Mutations in an antibody Fv against a bacterial nucleotidyl transferase domain

The binder covers a mostly helical surface on its target, a bacterial polymerase nucleotidyl transferase domain-containing protein. A helical stretch near the start of the target sequence presents arginines and a leucine. Another, further along, presents acidic side chains mixed with tyrosines.

Target sequence: MDVRTVIDGMNRNLKLRFSDYRGVYFFGSRQRGDFQEDSDYDLVFVFDGKPDWRKEDQIRDIVYQHALEYDVIIDGKYYAQDEIEHYRTPFCEIVYKEGKFYGV

Starting antibody Fv: VH: EVQLVESGAEVVKPGASVKMSCKASGYTFTIQAMHWIKQTPGQGLEWIGAISTYIDRTSYTQKFKVKATLTSDKSSSTAYMQLSSLTSEDSAVYFCARPNFTTPFGMHYWGQGTSVTVSS VL: DIVMTQSPASLTVSLGQRATISCRASKSVEYSGRSYLHWYQQRPGQPPKLLIYLASTLHSGVPARFNGSGSGTDFTLNIHPVEEEDAATYYCQHSRTKPMTFGSGTKLEIK

The predicted pose of the binder on its target:
């Protein structure tokens, strides 16, 4: 299935539920094209502020239901926009520089 | 308010096909998949399958993969189910249903049901 | 497929007493700390109506006398105190994986 199709539906659902949702970085083996068929979609979901645990549960549930609907496996992480843009960790730098961003 | 209105009762002969509809209103049709559930006195409730109304992606319980065909029409906010090669075992009430968008757990909204009777 | 086993098939309970309905999944319906198990009430001639989702969360407008509990594979619906309007068939359903499956139903009668 086309990655744009998976991401567009999920971005729409997340934006409708969370007004501070900004989009998702797609990275890892599927983005690079060196994946196995059953590989996860590596996704970093970006918000204005870091979601608290209750919000993370709600995001996780929406992402899980979407993954089930589209028959994909999603490995999702959740970050504030400034954490990614300011390279808070080496992981954030990799995601920002090498990932493909799909904004809302 | 969300409403799912199904097409009327059908009495059909064995071997025929029937196509029923589920017209949605009160929400943006493409935000949630439409599910179809069969109810019989002997087998209770069976999930037939679902259609993602955003991309028209279908999934089915294996038992129904040849029996049922799910489609949708975004312009009319209507989901359809066609049942083929009908037998008496297909006599049932068929529901359309969808989850709630913000809490997508369980079937929040249900149609009134379409009764199908296959008379031999 | 995950098979949902419901018991009893029917029960008769005196007004004001407790009704207890059991639901067992053949495989765990838990994901990320949540049990994807839901309960429905169906009165004759009506579609099913969602009562409880995620094992224990009451759907909006459902009276507090309905209570869901359990996790993983074993779940219970309790109705206390039972009222006349509770005469119906009750179904559990999982949404952990496809296909989603329902229990066989429990018919509750009030005497």
């Amino acid at each position: 299935m086309d990655v744009r199709t998976v991401i567009d539906g999920m971005n729409r659902n997340l934006k409708l539920r969370f007004s501070d949702y900004r989009g998702v970085y797609f990275f890892g083996s599927r983005q690079r094209g060196d994946f196995q068929e059953d590989s996860d979609y590596d996704l970093v979901f970006v918000f204005d502020g870091k979601p608290d645990w209750r919000k993370e549960d709600q995001i996780r549930d929406i992402v899980y239901q979407h993954a089930l609907e589209y028959d994909v496996i999603i490995d999702g992480k959740y970050y504030a926009q400034d954490e990614i843009e300011h390279y808070r960790t080496p992981f954030c730098e990799i995601v920002y520089k090498e990932g493909k961003f799909y904004g809302v | 308010e969300v409403q799912l209105v199904e097409s009327g009762a059908e009495v059909v002969k064995p071997g025929a096909s029937v196509k029923m509809s589920c017209k949605a209103s009160g929400y943006t049709f493409t935000i949630q998949a439409m599910h179809w559930i069969k109810q019989t006195p002997g087998q209770g409730l069976e999930w037939i399958g679902a259609i993602s109304t955003y991309i028209d992606r279908t999934s089915y319980t294996q038992k129904f993969k040849v029996k049922a065909t799910l489609t949708s029409d975004k312009s009319s906010s209507t989901a359809y189910m066609q049942l083929s090669s009908l037998t008496s075992e297909d006599s049932a009430v068929y529901f359309c249903a969808r989850p709630n968008f913000t809490t997508p757990f369980g079937m929040h909204y249900w149609g009134q049901g379409t009764s199908v009777t296959v008379s031999s | 497929d995950i098979v949902m086993t419901q018991s009893p098939a029917s029960l008769t309970v005196s007004l004001g007493q407790r009704a207890t309905i059991s639901c067992r999944a053949s495989k765990s319906v838990e994901y990320s700390g949540r049990s994807y198990l839901h309960w429905y009430q169906q009165r004759p001639g009506q579609p099913p109506k969602l009562l409880i989702y995620l094992a224990s969360t009451l759907h909006s407008g459902v009276p507090a006398r309905f209570n869901g509990s359990g996790s993983g594979t074993d779940f219970t619906l309790n109705i206390h105190p039972v009222e006349e309007e509770d005469a119906a068939t009750y179904y559990c359903q999982h949404s952990r994986t496809k296909p989603m499956t329902f229990g066989s139903g429990t018919k509750l009668e009030i005497k």

Every structure and every effect on binding described here is computed, not measured. Binder residues are marked HC (heavy chain) or LC (light chain), and unmarked residues belong to the target. Numbering runs sequentially along each chain and follows no antibody scheme.

In the starting design, HC T30 and HC Y54 meet target R12, HC I55 lies against M1, T5 and Y70, and CDR-H3 reaches from L16 and R17 to D61 and Q65. LC Y31, LC Y36 and LC R96 gather around Y64. Salt bridges join LC R34 to D61, and both HC R57 and LC K98 to D71. Each mutant is made from the best design so far and compared with it.

Changing Y to V at HC position 54 sends computed binding sharply down. The tyrosine in CDR-H2 rests against target G9 and R12, whereas the valine mutant cannot be placed reliably on the target. A short, branched side chain probably cannot reach the surface that the ring covers.

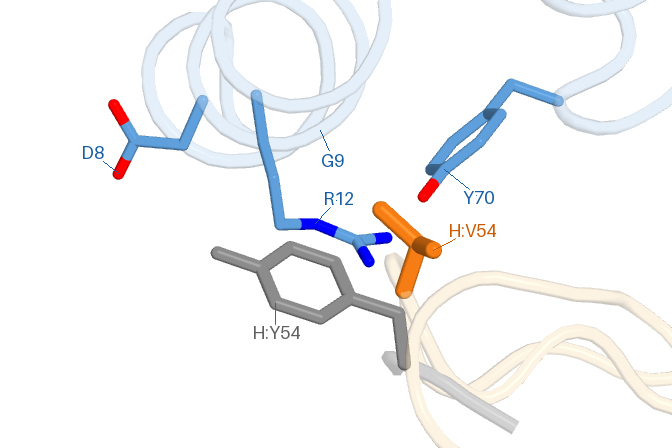
Y to V at HC position 54 is laid onto the earlier design's pose, with the old side chain in gray, the new one in orange and target D8, G9, R12 and Y70 in blue. Each close-up shows one of several predicted models, with close polar atoms joined by dashes; the text follows the consensus of the predictions, so the two can differ.

A mutant combining A to R at HC position 33, R to K at HC position 57 and Y to R at LC position 31 is predicted to bind far worse. Beforehand, HC A33 grazes E69, HC R57 pairs with D71 while touching M1 and Y70, and LC Y31 lies against Y64. The mutant has no dependable pose. Crowding by the new arginines and the shorter reach of lysine are both possible causes, but their effects cannot be separated.

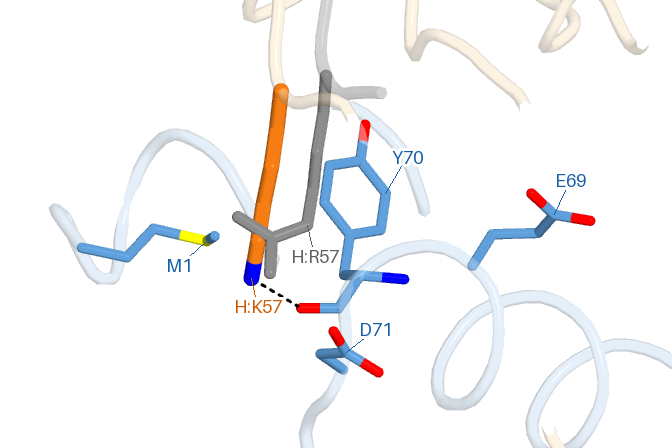
R to K at HC position 57 is shown with target M1, E69, Y70 and D71.

With I to L at HC position 55, the design underperforms in silico. Isoleucine fits against M1, T5 and Y70, and with leucine the binding geometry becomes uncertain. The two residues are equal in size and both hydrophobic, which suggests that the position of the branch matters here.

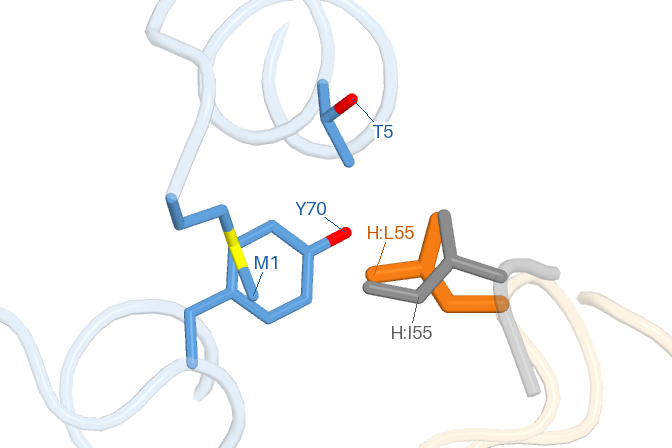
I to L at HC position 55 appears beside target M1, T5 and Y70.

Together, S to N at HC position 52, T to Y at HC position 102 and M to L at LC position 100 are expected to help. HC N52 keeps the serine's hydrogen bond to E69 and adds one to Y70, plausibly because its amide reaches further. In CDR-H3, HC Y102 only brushes L16 and R17, where threonine sat against R17. LC position 100 makes no stable contact in either form. Elsewhere, the HC F101 backbone gains a hydrogen bond to R17, and HC P104 moves its contact from Q65 to I62. No single mutation can take the credit, and all three are carried forward.

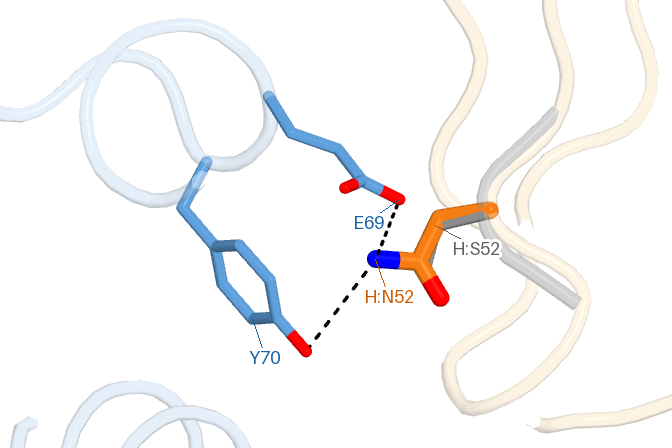
S to N at HC position 52 is drawn with target E69 and Y70.

On this new background, I to L at HC position 55 is far inferior by the score. The isoleucine still meets M1, T5 and Y70, and the leucine mutant again lacks a trustworthy placement. The repeat supports the view that this patch is sensitive to side-chain shape.

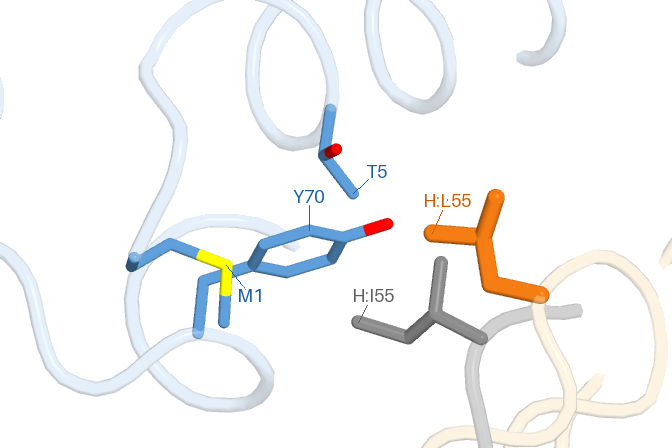
A close-up shows I to L at HC position 55 with target M1, T5 and Y70.

With T to S at HC position 30, I to E at HC position 31 and Y to F at HC position 54, computed binding falls steeply. In CDR-H1, threonine's hydrogen bonds to R12 and isoleucine's light touch on it both disappear. HC F54 still lies against R12, but the pose shifts and HC I55 leaves T5 and Y70. Because the ring keeps its contact, the CDR-H1 mutations are the likelier cause.

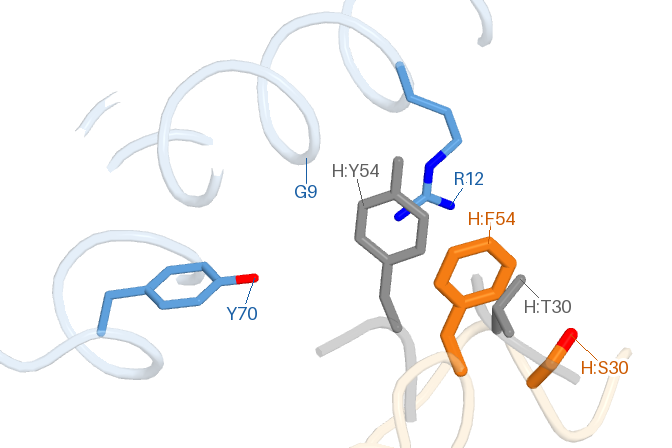
Y to F at HC position 54 and T to S at HC position 30 are shown with target G9, R12 and Y70.

The mutant with F to S at HC position 105 is predicted to bind better. Phenylalanine sat against the acidic D61, and serine has no steady partner in this structure. Other residues settle in, HC P104 against D61, HC Y102 against F18 and HC I31 against L16, although HC N52 loses its bond to Y70. A bulky nonpolar ring is a poor match for a carboxylate, and removing it may let CDR-H3 seat more closely. This mutant becomes the best design so far.

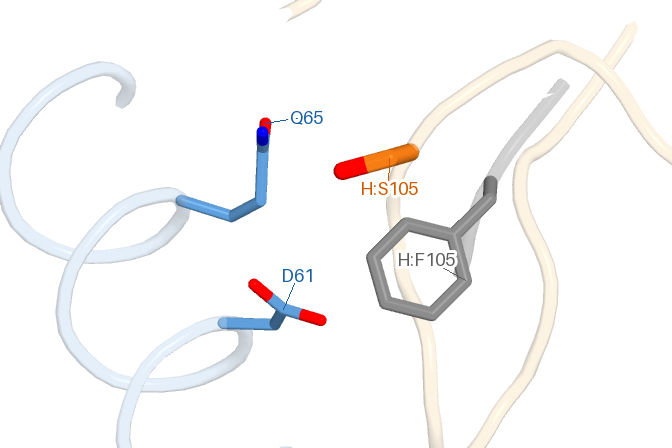
F to S at HC position 105 appears with target D61 and Q65.

The combination of T to S at HC position 30, N to S at HC position 52 and Y to D at LC position 36 underperforms badly in silico. It alters residues that hydrogen-bond to R12 and E69 and removes a ring that rests on Y64. No reliable complex emerges, so the cause is uncertain. One candidate is the new aspartate in CDR-L1, which would put negative charge near target D61.

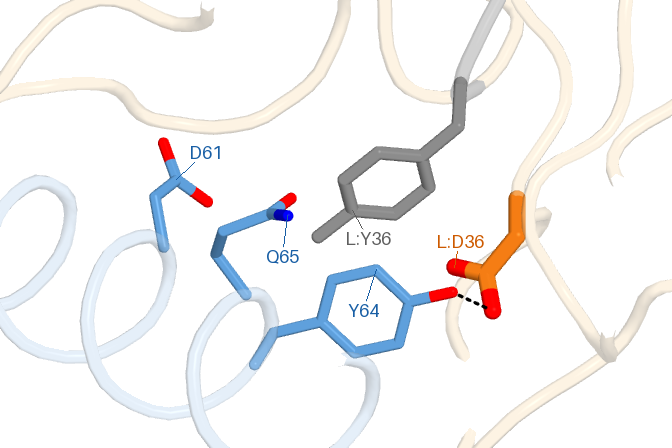
Y to D at LC position 36 is drawn with target D61, Y64 and Q65.

Mutating Y to W at HC position 102, R to E at LC position 96 and K to S at LC position 98 is expected to hurt greatly. By now HC Y102 lies against R17, F18 and Q58 and hydrogen-bonds to the R17 backbone. In CDR-L3, LC R96 bonds to Y64, while LC K98 holds L68 and pairs with D71. The mutant's placement is unresolved, but serine cannot form that salt bridge, and tryptophan may fit the tyrosine's site poorly.

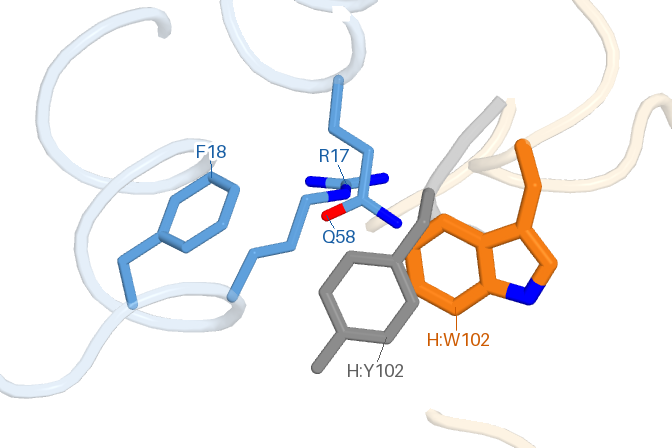
Y to W at HC position 102 is laid onto the earlier design's pose beside target R17, F18 and Q58.

A mutant carrying I to L at HC position 31, Y to I at HC position 54 and R to W at LC position 96 is predicted to bind much worse. Before the change, HC I31 is in contact with L16 and R17, HC Y54 with R12, and LC R96 with Y64. The new contacts cannot be assigned with confidence. The result agrees with a need for a ring at HC position 54, though the other mutations may contribute.

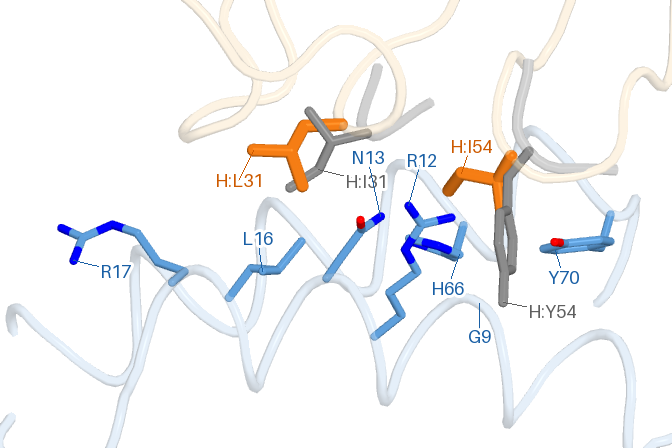
I to L at HC position 31 and Y to I at HC position 54 are shown among target residues including G9, R12, L16 and R17.

With F to Y at HC position 101, Y to S at HC position 102 and L to R at LC position 58, computed binding goes down. HC Y101 rests on L16 and lacks the phenylalanine's contacts with R17. HC S102 still touches R17 but no longer reaches F18 or Q58, and LC position 58 stays off the interface. Hydrogen bonds from the HC T30 backbone to R12 and from HC N52 to E69 also go. The smaller footprint of CDR-H3 is a plausible cause.

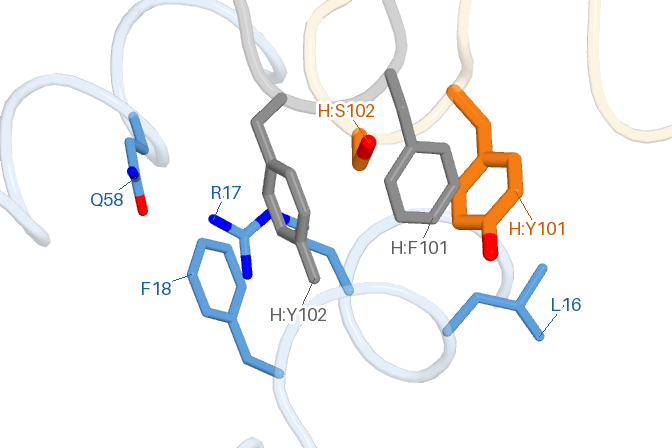
F to Y at HC position 101 and Y to S at HC position 102 appear with target L16, R17, F18 and Q58.

The set of Y to H at HC position 54, R to L at LC position 34 and K to E at LC position 98 is far inferior by the score. It changes the ring against R12 and removes positive charges that pair with D57, D61 and D71. Although no pose can be trusted, the chemistry looks unfavorable: leucine cannot form a salt bridge, and glutamate would probably repel D71.

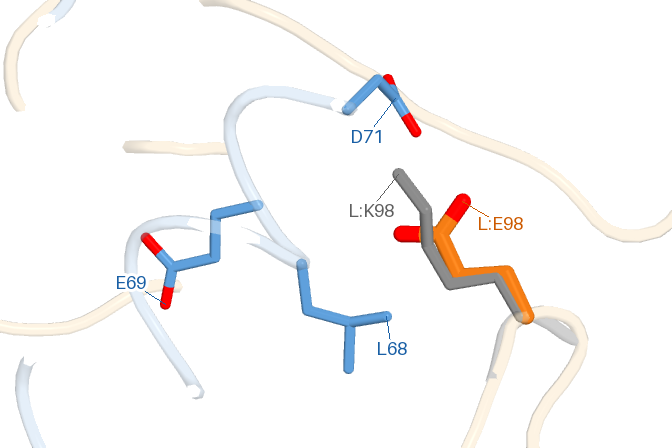
K to E at LC position 98 is overlaid on the earlier design's pose with target L68, E69 and D71.

Changing R to Y at HC position 57 leaves computed binding about the same. Tyrosine keeps the contact with M1 and replaces the salt bridge to D71 with a hydrogen bond and close packing. A neutral hydrogen-bond donor thus seems able to stand in for the charge here. The best design so far keeps its arginine.

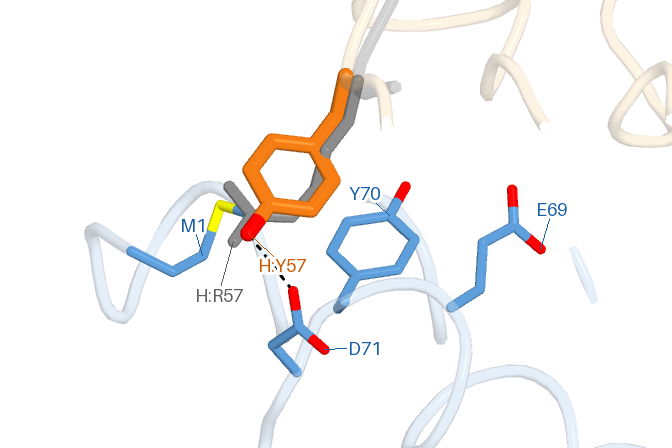
A close-up shows R to Y at HC position 57 with target M1, E69, Y70 and D71.

With Y to E at LC position 36, the design is predicted to bind far worse. Glutamate still touches Y64, as tyrosine did, and even gains a hydrogen bond to Q65, but its carboxylate sits close to D61. Repulsion, perhaps with the loss of the aromatic surface, appears to outweigh the new bond. The same reasoning would fit the earlier aspartate at this position.

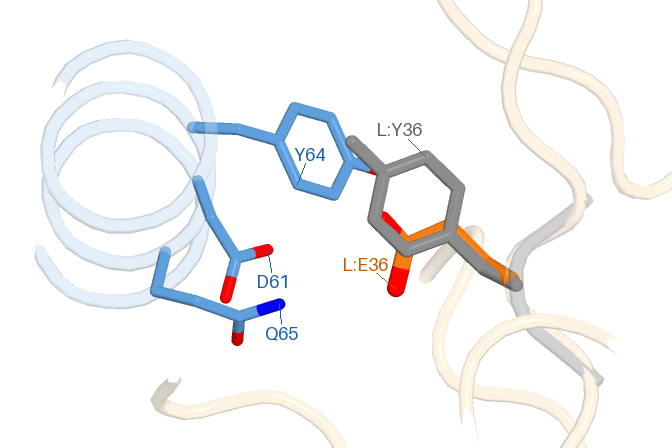
Y to E at LC position 36 is shown beside target D61, Y64 and Q65.

A mutant with I to Y at HC position 55, T to K at HC position 103 and R to V at LC position 34 underperforms in silico. HC Y55 contacts G9 in place of T5 and Y70. HC K103 lies against Q58, where threonine only skimmed Q58 and D61. LC V34 loses the arginine's salt bridges to D57 and D61, and the bridge from HC R57 to D71 also breaks. The lost charge pairs and the altered fit at HC position 55 may both contribute.

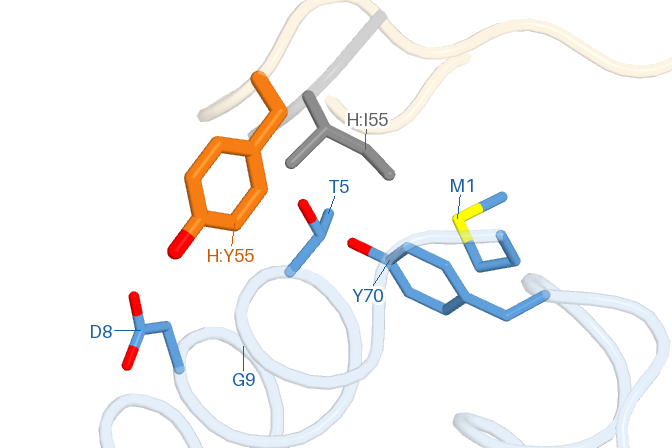
I to Y at HC position 55 is drawn with target M1, T5, D8, G9 and Y70.

Combining Y to F at HC position 54, Y to A at LC position 31 and L to R at LC position 54 raises computed binding. HC F54 keeps the contact with R12, and LC A31 still touches Y64 despite its small size. The clearest change is in CDR-L2, where leucine hardly reached D61 and LC R54 now forms salt bridges with D57 and D61. HC S105 also gains a hydrogen bond to D61, and HC R57 gains one to the E69 backbone. The added charge pairing is a possible source of the gain, but no mutation here is tested alone, so none can take the credit. All three are kept.

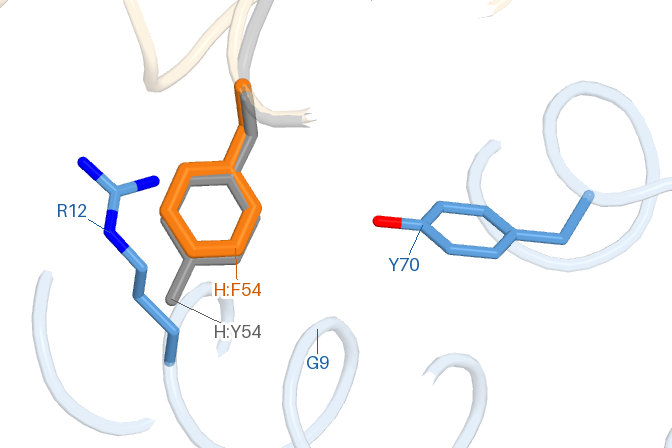
Y to F at HC position 54 appears with target G9, R12 and Y70.

Introducing I to E at HC position 31, F to E at HC position 54 and R to E at LC position 34 is expected to hurt severely. HC E31 retains only a faint contact with R17, where isoleucine lay against L16 and R17. HC E54 loses hold of R12, as does HC T30. LC E34 gives up the bridges to D57 and D61 and merely grazes R60. Each glutamate replaces a residue beside a target arginine, yet none forms a salt bridge. These arginines seem to serve better as packing surfaces and hydrogen-bond partners.

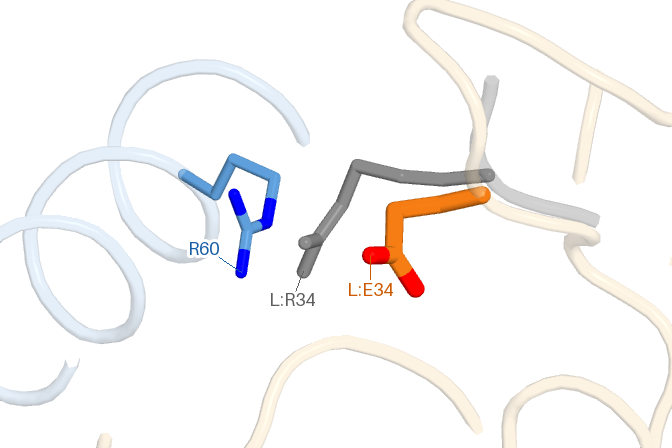
R to E at LC position 34 is shown with target R60, with the old binder laid onto the new pose.

The mutant with R to K at LC position 54 is about level by the score. Lysine preserves the salt bridges to D57 and D61 and the close contact with D61, while LC Y36 replaces HC S105 as a hydrogen-bond partner of D61. Positive charge on a long side chain appears to matter more than the group that carries it. The arginine is retained.

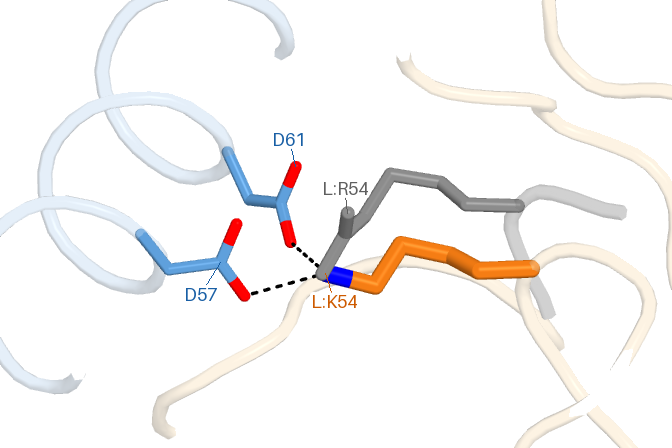
R to K at LC position 54 is drawn beside target D57 and D61.

The best design overall carries N52, F54, Y102 and S105 in the HC and A31, R54 and L100 in the LC. It is predicted to bind far better than the starting design, and its interface is modelled with confidence.

Final design: VH: EVQLVESGAEVVKPGASVKMSCKASGYTFTIQAMHWIKQTPGQGLEWIGAINTFIDRTSYTQKFKVKATLTSDKSSSTAYMQLSSLTSEDSAVYFCARPNFYTPSGMHYWGQGTSVTVSS VL: DIVMTQSPASLTVSLGQRATISCRASKSVEASGRSYLHWYQQRPGQPPKLLIYRASTLHSGVPARFNGSGSGTDFTLNIHPVEEEDAATYYCQHSRTKPLTFGSGTKLEIK

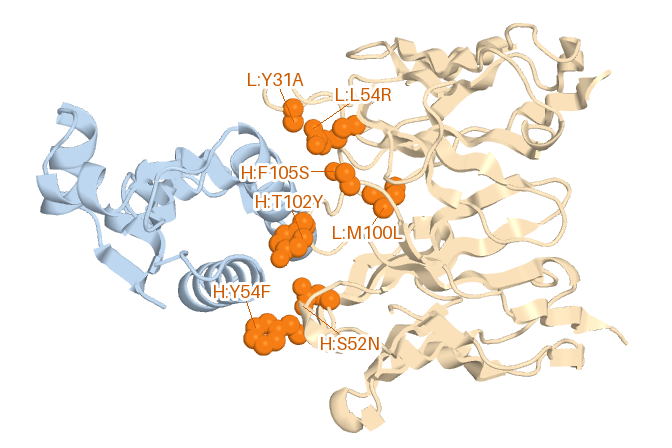
The whole final complex is shown with the target in pale blue, the binder in pale orange and the side chains that differ from the start as orange spheres.

The predictions favor a binder that meets the target's acidic residues with positive charge or hydrogen-bond donors. Target D57 and D61 are best served by arginine at LC position 34 and arginine or lysine at LC position 54, with a small polar serine in place of phenylalanine at HC position 105. D71 pairs with LC K98 and accepts either arginine or tyrosine at HC position 57, while HC N52 bonds to E69.

Elsewhere, the predictions favor shape and packing: phenylalanine or tyrosine at HC position 54 against R12, isoleucine at HC position 55 against Y70, and HC I31, HC F101 and HC Y102 around R17. HC T30 adds hydrogen bonds to R12, and LC Y36 and LC R96 hold Y64. Several of these preferences rest only on combined mutants. The clearest things to avoid, each seen in a single mutant, are valine at HC position 54, leucine at HC position 55 and an acidic side chain at LC position 36. The combined mutants also argue against removing the light chain's salt bridges or trading hydrophobic contacts for glutamates beside the target's arginines.